# Substitutions in a nanobody against a hydrolase

Target hydrolase: MSTPPITGEHGFLLLHGWQNRRPAAHWQSWLADRLTARGHAVTHPQLPEPDDPDLDTWLGELRTHLTASRPRTVVCHSLACLLWLHAAARGLVPAPVDRVLLVAPPSGSVLKGYAEVAAFAPPPVTPAHLAAAATYTRLVAADNDPYCPDGAAAVYAEPLGLPVDVLPGEAHLDLDAGYGSWPSLLDWCLDPSNSTPVTPR

Starting nanobody, numbered sequentially: QVQLQESGGGLVQAGGSLRLSCAASGYTLKLLNTAWYRQAPGKEREFVAAIEVFGYINYADSVKGRFTISRDNAKNTVYLQMNSLKPEDTAVYYCAARRQGSGPEDYYWGQGTQVTVSS

A model of the two together, with the target as the first chain:
């Protein structure tokens, strides 16, 4: 028996990365519009001071949104992936969400080259931390992301035991890579079985 | 916020070389995605090359193998080395910079520098 599709209200939290002010053309903005049009509750907040972010401030914002909107699915892009790992490592997710999608996480080695984001370098996070934060966690990343040159599958998915979609040649999965819309990611969001593959835009 | 000043344009014979410079003030190019665009008379402005915050580089197909983009963080300057120049490379070349998480509408633009390639 297949799991029925997500219909009716399902809470989504979409989290942007470094230097991002939620451009209307970005796939996360597109996703928010498509999910809202389908009757889902969507929160896509502006995290403060995105050019020079403070980890503790962003963790507080995340906690506020998790408590206020109680999303069932959280979708993180780039630096927000590390925000989620820090929240999980510190036990800051008050009850597990149903699903988390981690899209294009930068590596610690890259982040440590920039004072503005060095504090977001990955914590000593474990599979148990992630399981306490979400029932299901999945990674999506390109094999040539300059923000994670060793490959996010090797850096994150393998050590943490995460299912992963590796997208050849798609770079950072951002506007510069052509990610203004992303139909397969929307399909994944609408599929409660988590079986829909995320493929290139 | 950031101000961009191009230099290094001029007249050159086909097959020759030029190096364009884009010097920035008011903000560091280390934290920005920087690109070169060009506009020939009567044509739309077109992408030439880009270098991103974390060093990712891409080129338009028409310039691959002939042009090289680079960044010198100590001088807060981005360069475009143009080799094997052709008459169709004649254009005003613009430097543009933006935050890596923003859209193309948020580019800061320089005033441009003229490159003329004679046959």
């Amino acid at each position: 028996m297949s799991t029925p599709p997500i219909t009716g209200e399902h809470g989504f939290l979409l989290l942007h990365g470094w230097q991002n002010r939620r451009p209307a053309a970005h796939w996360q903005s597109w996703l928010a519009d498509r999910l809202t049009a389908r009757g889902h509750a969507v929160t896509h907040p502006q995290l403060p001071e995105p050019d020079d972010p403070d980890l503790d401030t962003w963790l507080g914002e995340l906690r506020t949104h998790l408590t206020a909107s109680r999303p069932r699915t959280v979708v993180c892009h780039s630096l927000a992936c590390l925000l989620w790992l820090h929240a999980a490592a510190r036990g800051l997710v008050p009850a597990p969400v149903d699903r988390v999608l981690l899209v294009a996480p930068p590596s610690g080695s890259v982040l440590k080259g920039y004072a503005e984001v060095a504090a977001f370098a990955p914590p000593p996070v474990t599979p148990a931390h992630l399981a306490a934060a979400a029932t299901y966690t999945r990674l999506v990343a390109a094999d040539n992301d300059p923000y994670c040159p060793d490959g996010a599958a090797a850096v994150y998915a393998e050590p943490l035991g995460l299912p992963v979609d590796v997208l050849p040649g798609e770079a950072h999965l951002d506007l510069d890579a052509g990610y203004g819309s992303w139909p397969s990611l929307l399909d994944w969001c609408l599929d409660p079985s988590n079986s829909t593959p995320v493929t290139p835009r | 916020q950031v101000q961009l000043q191009e230099s290094g344009g001029g007249l050159v014979q086909a097959g020759g070389s030029l190096r364009l410079s884009c010097a920035a003030s008011g903000y560091t190019l280390k934290l920005l995605n920087t690109a070169w665009y060009r506009q020939a008379p009567g044509k739309e402005r077109e992408f030439v090359a880009a270098i991103e915050v974390f060093g990712y580089i891409n080129y338009a197909d028409s310039v691959k193998g002939r042009f090289t983009i680079s960044r010198d963080n100590a001088k807060n300057t981005v360069y475009l080395q143009m080799n094997s120049l052709k008459p169709e490379d004649t254009a005003v070349y613009y430097c543009a910079a933006r935050r890596q998480g923003s859209g193309p509408e948020d580019y800061y633009w320089g005033q441009g520098t003229q490159v003329t390639v004679s046959s």

All structures and outcomes here are computed predictions, not laboratory measurements.

## Phe54Ile

The binder's Phe54, in CDR2, rests against target Trp18, Val110, Tyr114 and Tyr147. How does isoleucine compare?

The candidate ranks far better and becomes the baseline. Ile54 keeps target Tyr114 and Tyr147 and trades Trp18 and Val110 for Pro146. A compact, branched side chain probably fits among these rings better than another ring does.

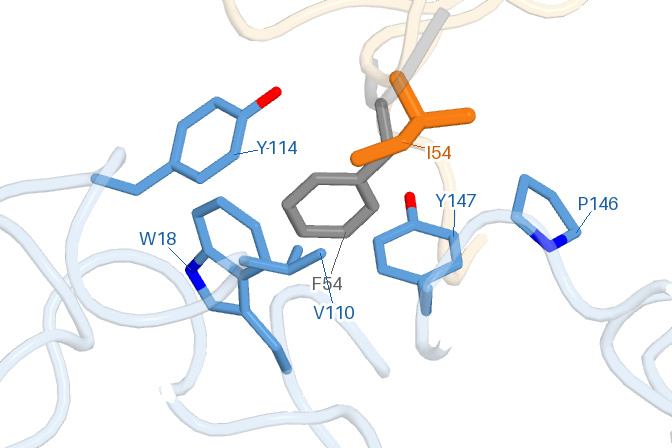
Phe54Ile (old side chain gray, new orange) with target residues in blue, including Tyr114, Pro146 and Tyr147. These views use one predicted model apiece and draw its polar contacts as dashes; the text goes by what most predictions agree on, which may be fewer bonds.

## Leu31Arg/Glu52Asp

Leu31 in CDR1 touches target Trp18, Tyr114 and Glu116, and its backbone hydrogen-bonds to Gln19. Glu52 in CDR2 sits near the like-charged target Asp176. What do arginine and aspartate do here?

Together they rank far worse. Arg31 forms salt bridges with target Asp52 and Glu116, and the binder's own Asp52 hydrogen-bonds to target Tyr147. Position 31 loses its aromatic neighbours, however, which may outweigh those gains.

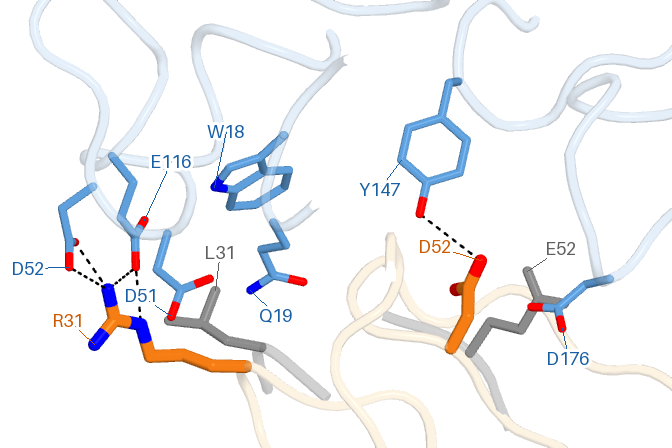
Leu31Arg/Glu52Asp with target Trp18, Asp52, Glu116, Tyr147 and Asp176.

## Leu31Asn

What if Leu31, beside target Trp18, Tyr114 and Glu116, becomes the similarly sized but polar asparagine?

This ranks worse. Asn31 retains target Trp18 and hydrogen-bonds to Glu116 but loses Tyr114, while CDR3 gives up hydrogen bonds to Trp18 and Asn20. This aromatic patch seems to prefer a nonpolar partner.

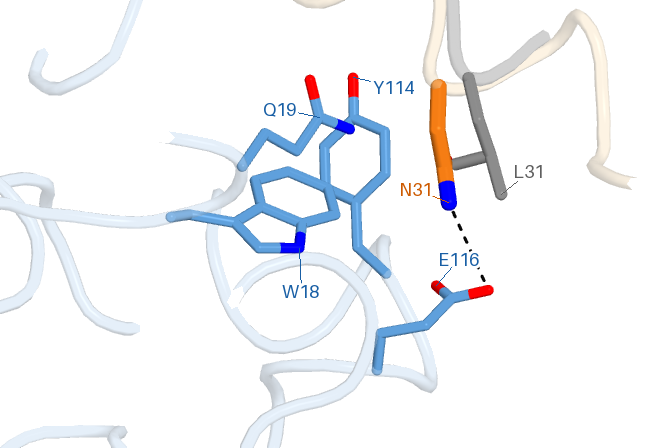
Leu31Asn with target Trp18, Gln19, Tyr114 and Glu116.

## Lys30Tyr/Gly101Ser

Lys30 in CDR1 grazes target Gly113 and Tyr114, while the backbone of Gly101 in CDR3 hydrogen-bonds to target Asn20. How do tyrosine and serine fare?

The pair ranks far worse. Tyr30 lies against target Tyr114 and hydrogen-bonds to the Gly113 backbone. Ser101 meets target Gln19 and Asn20 and bonds to the Trp18 backbone. These contacts do not explain the drop.

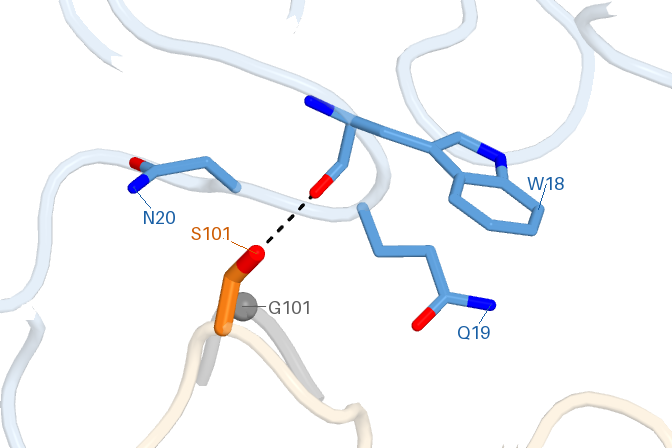
Gly101Ser with target Trp18, Gln19 and Asn20.

## Leu31Tyr/Gly103Tyr

Binder Leu31 nestles against target Trp18, Tyr114 and Glu116, and Gly103 in CDR3 skims target Pro23 and Leu175. What happens with tyrosine at both?

The result ranks far worse. The nanobody cannot be placed reliably, so there are no contacts to interpret. Crowding at position 31 is one possible cause.

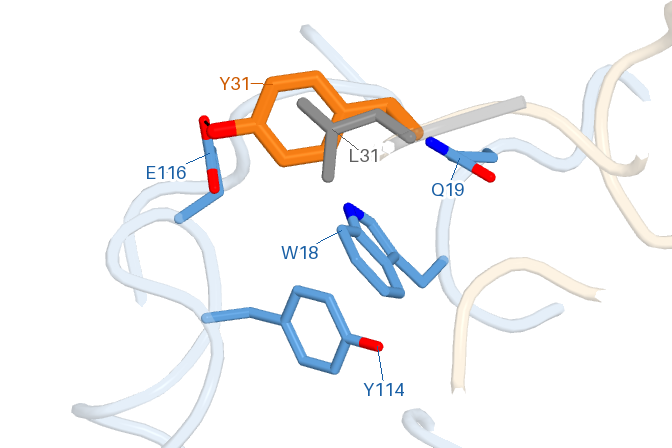
The Leu31Tyr site with target Trp18, Gln19, Tyr114 and Glu116.

## Tyr56Asn/Gln100Ile/Gly103Tyr

Tyr56 in CDR2 has no lasting contact, Gln100 in CDR3 touches target Gln19 and hydrogen-bonds to the Trp18 backbone, and binder Gly103 brushes target Pro23 and Leu175. Where do asparagine, isoleucine and tyrosine leave the candidate?

It ranks far worse, although Asn56 reaches target Pro146 and Tyr103 engages target Pro23, Ala24 and Ala25. Ile100 stays against target Trp18 and Gln19, but its side chain cannot hydrogen-bond, which plausibly contributes.

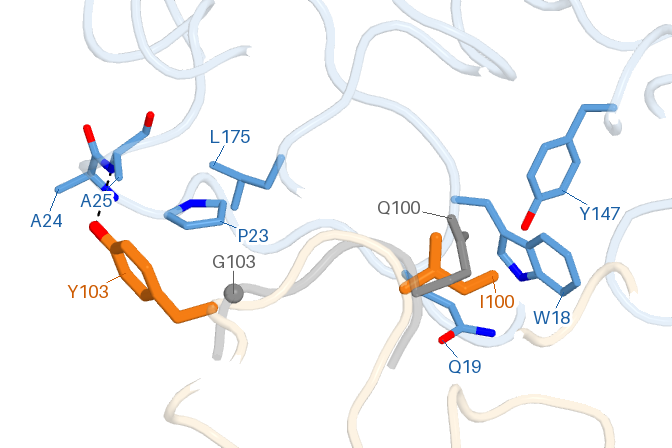
Gln100Ile/Gly103Tyr with target Trp18, Gln19, Pro23, Ala24 and Ala25.

## Leu31Val/Gly101Asp/Gly103Ala

Binder Leu31 contacts target Trp18, Tyr114 and Glu116. In CDR3, Gly101 bonds to target Asn20, and Gly103 skims target Pro23 and Leu175. What follows from valine, aspartate and alanine?

This candidate ranks better and is the new baseline. Val31 keeps the aromatic contacts, and Ala103 only grazes target Leu175. Asp101 hydrogen-bonds to target Asn20, His26 and the Leu175 backbone, perhaps offsetting repulsion from nearby Asp174. No substitution can be credited alone.

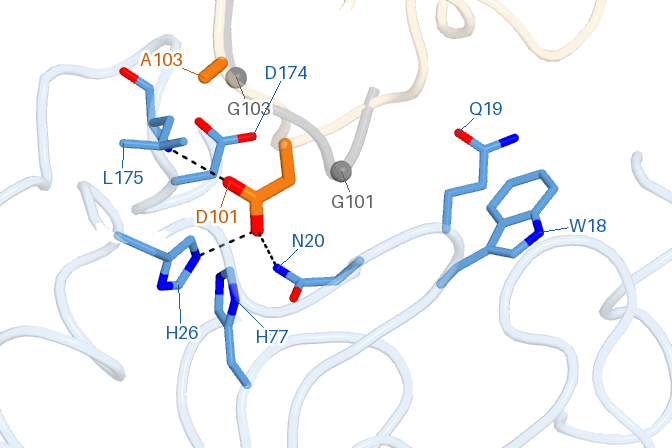
Gly101Asp/Gly103Ala with target Asn20, His26, Asp174 and Leu175.

## Glu52Leu/Ile54Phe/Gln100Leu

In CDR2, Glu52 lies near target Asp176, and Ile54 now touches target Val110, Tyr114, Pro146 and Tyr147. Binder Gln100 hydrogen-bonds to target Gln19 and Tyr147. How do leucine, phenylalanine and leucine compare?

They rank worse. Leu52 makes little contact, Phe54 exchanges target Pro146 for Trp18, and Leu100 lacks glutamine's side-chain hydrogen bonds. Either of the last two changes could account for the decline.

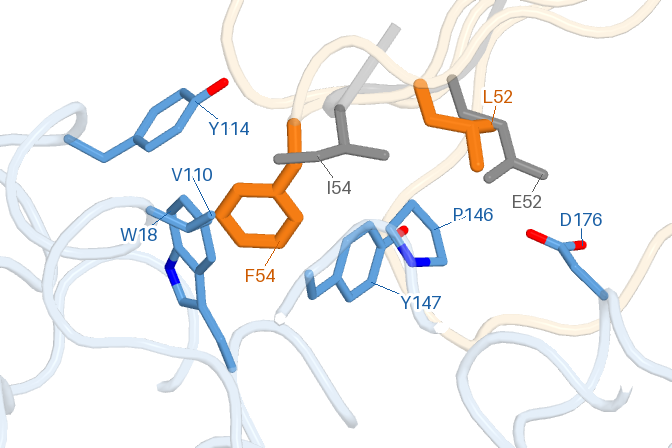
Glu52Leu/Ile54Phe with target Trp18, Pro146, Tyr147 and Asp176.

## Glu52Ile/Val53Phe/Ser102Trp

In CDR2, Glu52 neighbours target Asp176, and Val53 leans on target Tyr114 and bonds to it through its own backbone. Ser102 in CDR3 brushes target Pro23 and Leu175. What do isoleucine, phenylalanine and tryptophan bring?

The combination ranks worse. Phe53 meets target Trp18, Tyr114 and Tyr147 but loses the backbone hydrogen bond, while Ile52 and Trp102 hardly engage. The larger ring may displace CDR2.

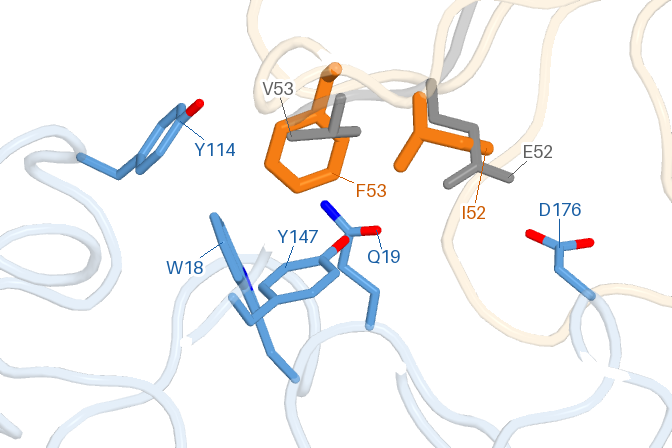
Glu52Ile/Val53Phe with target Trp18, Tyr114, Tyr147 and Asp176.

## Lys30Arg/Glu52Arg

Binder Lys30 now hydrogen-bonds to the target's Gly113 backbone and touches Tyr114. Binder Glu52 still faces target Asp176. What if both become arginine?

The candidate ranks better and takes over as the baseline. Arg30 forms a salt bridge with target Glu116, and Arg52 forms one with target Asp176. Turning repulsion into attraction at position 52 likely helps, though neither substitution is tested separately.

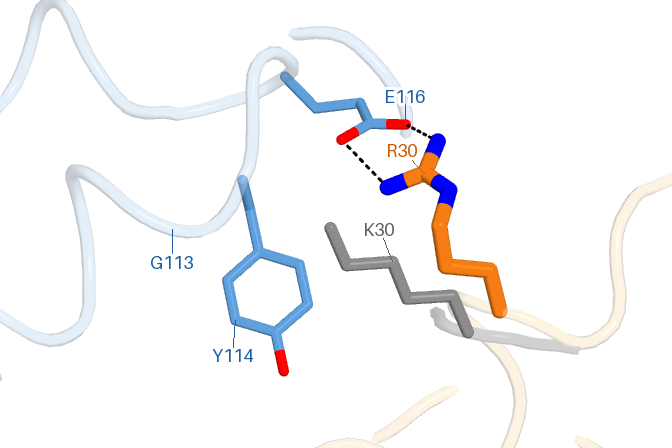
Lys30Arg with target Gly113, Tyr114 and Glu116.

## Ser102Phe

Binder Ser102 only skims target Pro23 and Leu175. How does phenylalanine do there?

It ranks worse. Phe102 makes only glancing contact, and neighbouring Asp101 loses its hydrogen bond to the target's Leu175 backbone. The bulk may disturb the loop for little return.

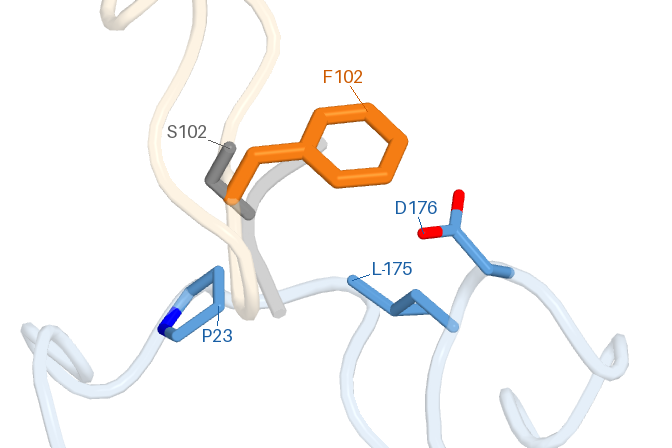
Ser102Phe with target Pro23, Leu175 and Asp176.

## Ile54Leu/Gln100Val

Binder Ile54 sits against target Tyr114, Pro146 and Tyr147. Binder Gln100 touches target Trp18 and hydrogen-bonds to Gln19 and Tyr147. What comes of leucine and valine?

Against the baseline, this ranks worse. Leu54 keeps the same partners, whereas Val100 loses target Trp18 and the side-chain hydrogen bonds, making position 100 the likelier cause.

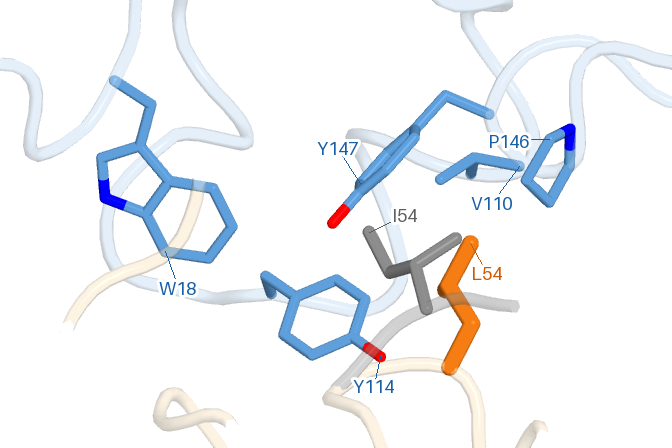
Ile54Leu with target Tyr114, Pro146 and Tyr147.

## Arg99Met

Arg99 in CDR3 forms a salt bridge with target Asp51 and touches Gln19 and the like-charged Arg21. How does neutral methionine compare?

The substitution ranks worse. Met99 still contacts target Gln19 and Asp51, but without the salt bridge or the Arg21 contact. Arginine's attraction apparently outweighs its repulsion.

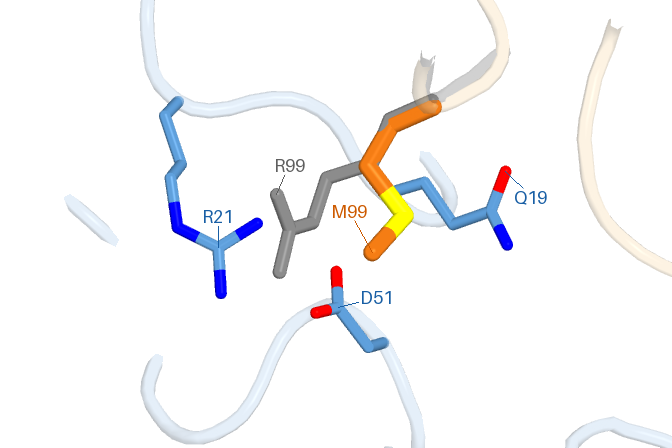
Arg99Met with target Gln19, Arg21 and Asp51.

## Ser102Ile/Ala103Trp

Binder Ser102 grazes target Pro23 and Leu175, and binder Ala103 just reaches Leu175. What effect do isoleucine and tryptophan have?

With both, the candidate ranks worse. Trp103 settles against target Ala25 and Leu175, while Ile102 stays peripheral. The contacts offer no clear reason, though this stretch may tolerate bulk poorly.

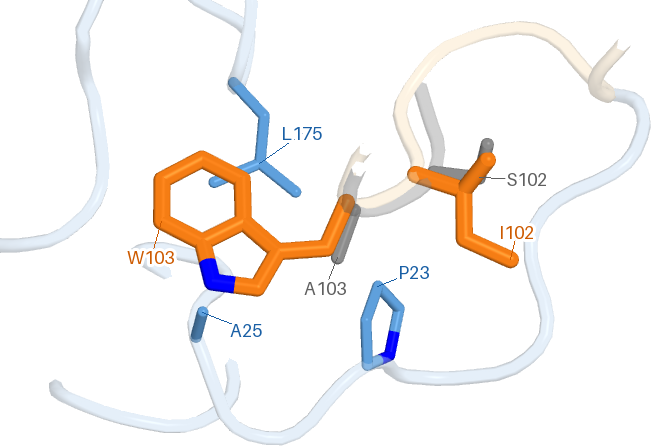
Ser102Ile/Ala103Trp with target Pro23, Ala25 and Leu175.

## Gln100Leu

Binder Gln100 lies against target Trp18 and Gln19, with its amide bonded to Gln19 and Tyr147. What does leucine do on its own?

It ranks worse. Leu100 preserves the packing and its backbone bond to target Gln19 but loses the amide's hydrogen bonds, suggesting that they matter.

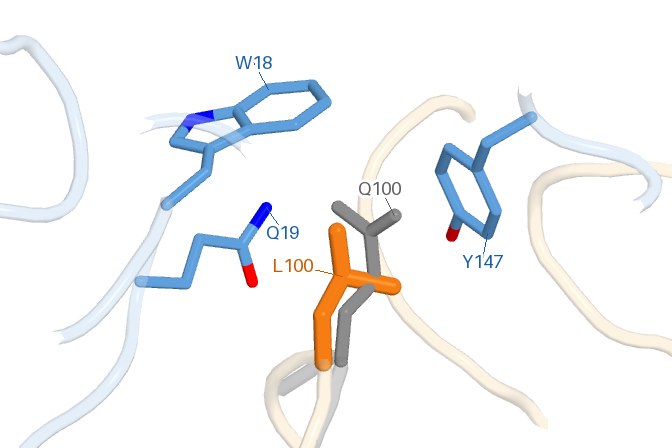
Gln100Leu with target Trp18, Gln19 and Tyr147.

## What the predictions favor

The best design carries Lys30Arg/Leu31Val/Glu52Arg/Phe54Ile/Gly101Asp/Gly103Ala. It ranks far better than the start and has a confidently predicted interface.

Final sequence: QVQLQESGGGLVQAGGSLRLSCAASGYTLRVLNTAWYRQAPGKEREFVAAIRVIGYINYADSVKGRFTISRDNAKNTVYLQMNSLKPEDTAVYYCAARRQDSAPEDYYWGQGTQVTVSS

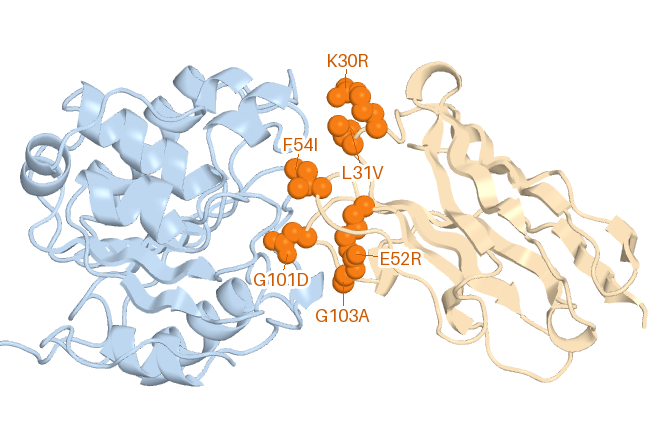
The final complex, with the target pale blue, the binder pale orange and the substituted side chains as orange spheres.

The predictions favor compact aliphatic side chains against the target's aromatic patch: binder Val31 on Trp18, Val53 on Tyr114, and Ile54 among Tyr114, Pro146 and Tyr147. Only Ile54's benefit is shown in isolation.

In CDR3 they favor hydrogen-bonding side chains, with Gln100 reaching target Gln19 and Tyr147, and Asp101 reaching target Asn20, His26 and the Leu175 backbone. They also favor binder arginines opposite target acids: Arg30 at Glu116, Arg52 and Arg98 at Asp176, and Arg99 at Asp51.

They disfavor polar or large residues at binder position 31, phenylalanine at 54, loss of the charge at 99, aliphatic residues at 100, and bulk at 102 or 103, although some of this evidence comes from combined substitutions.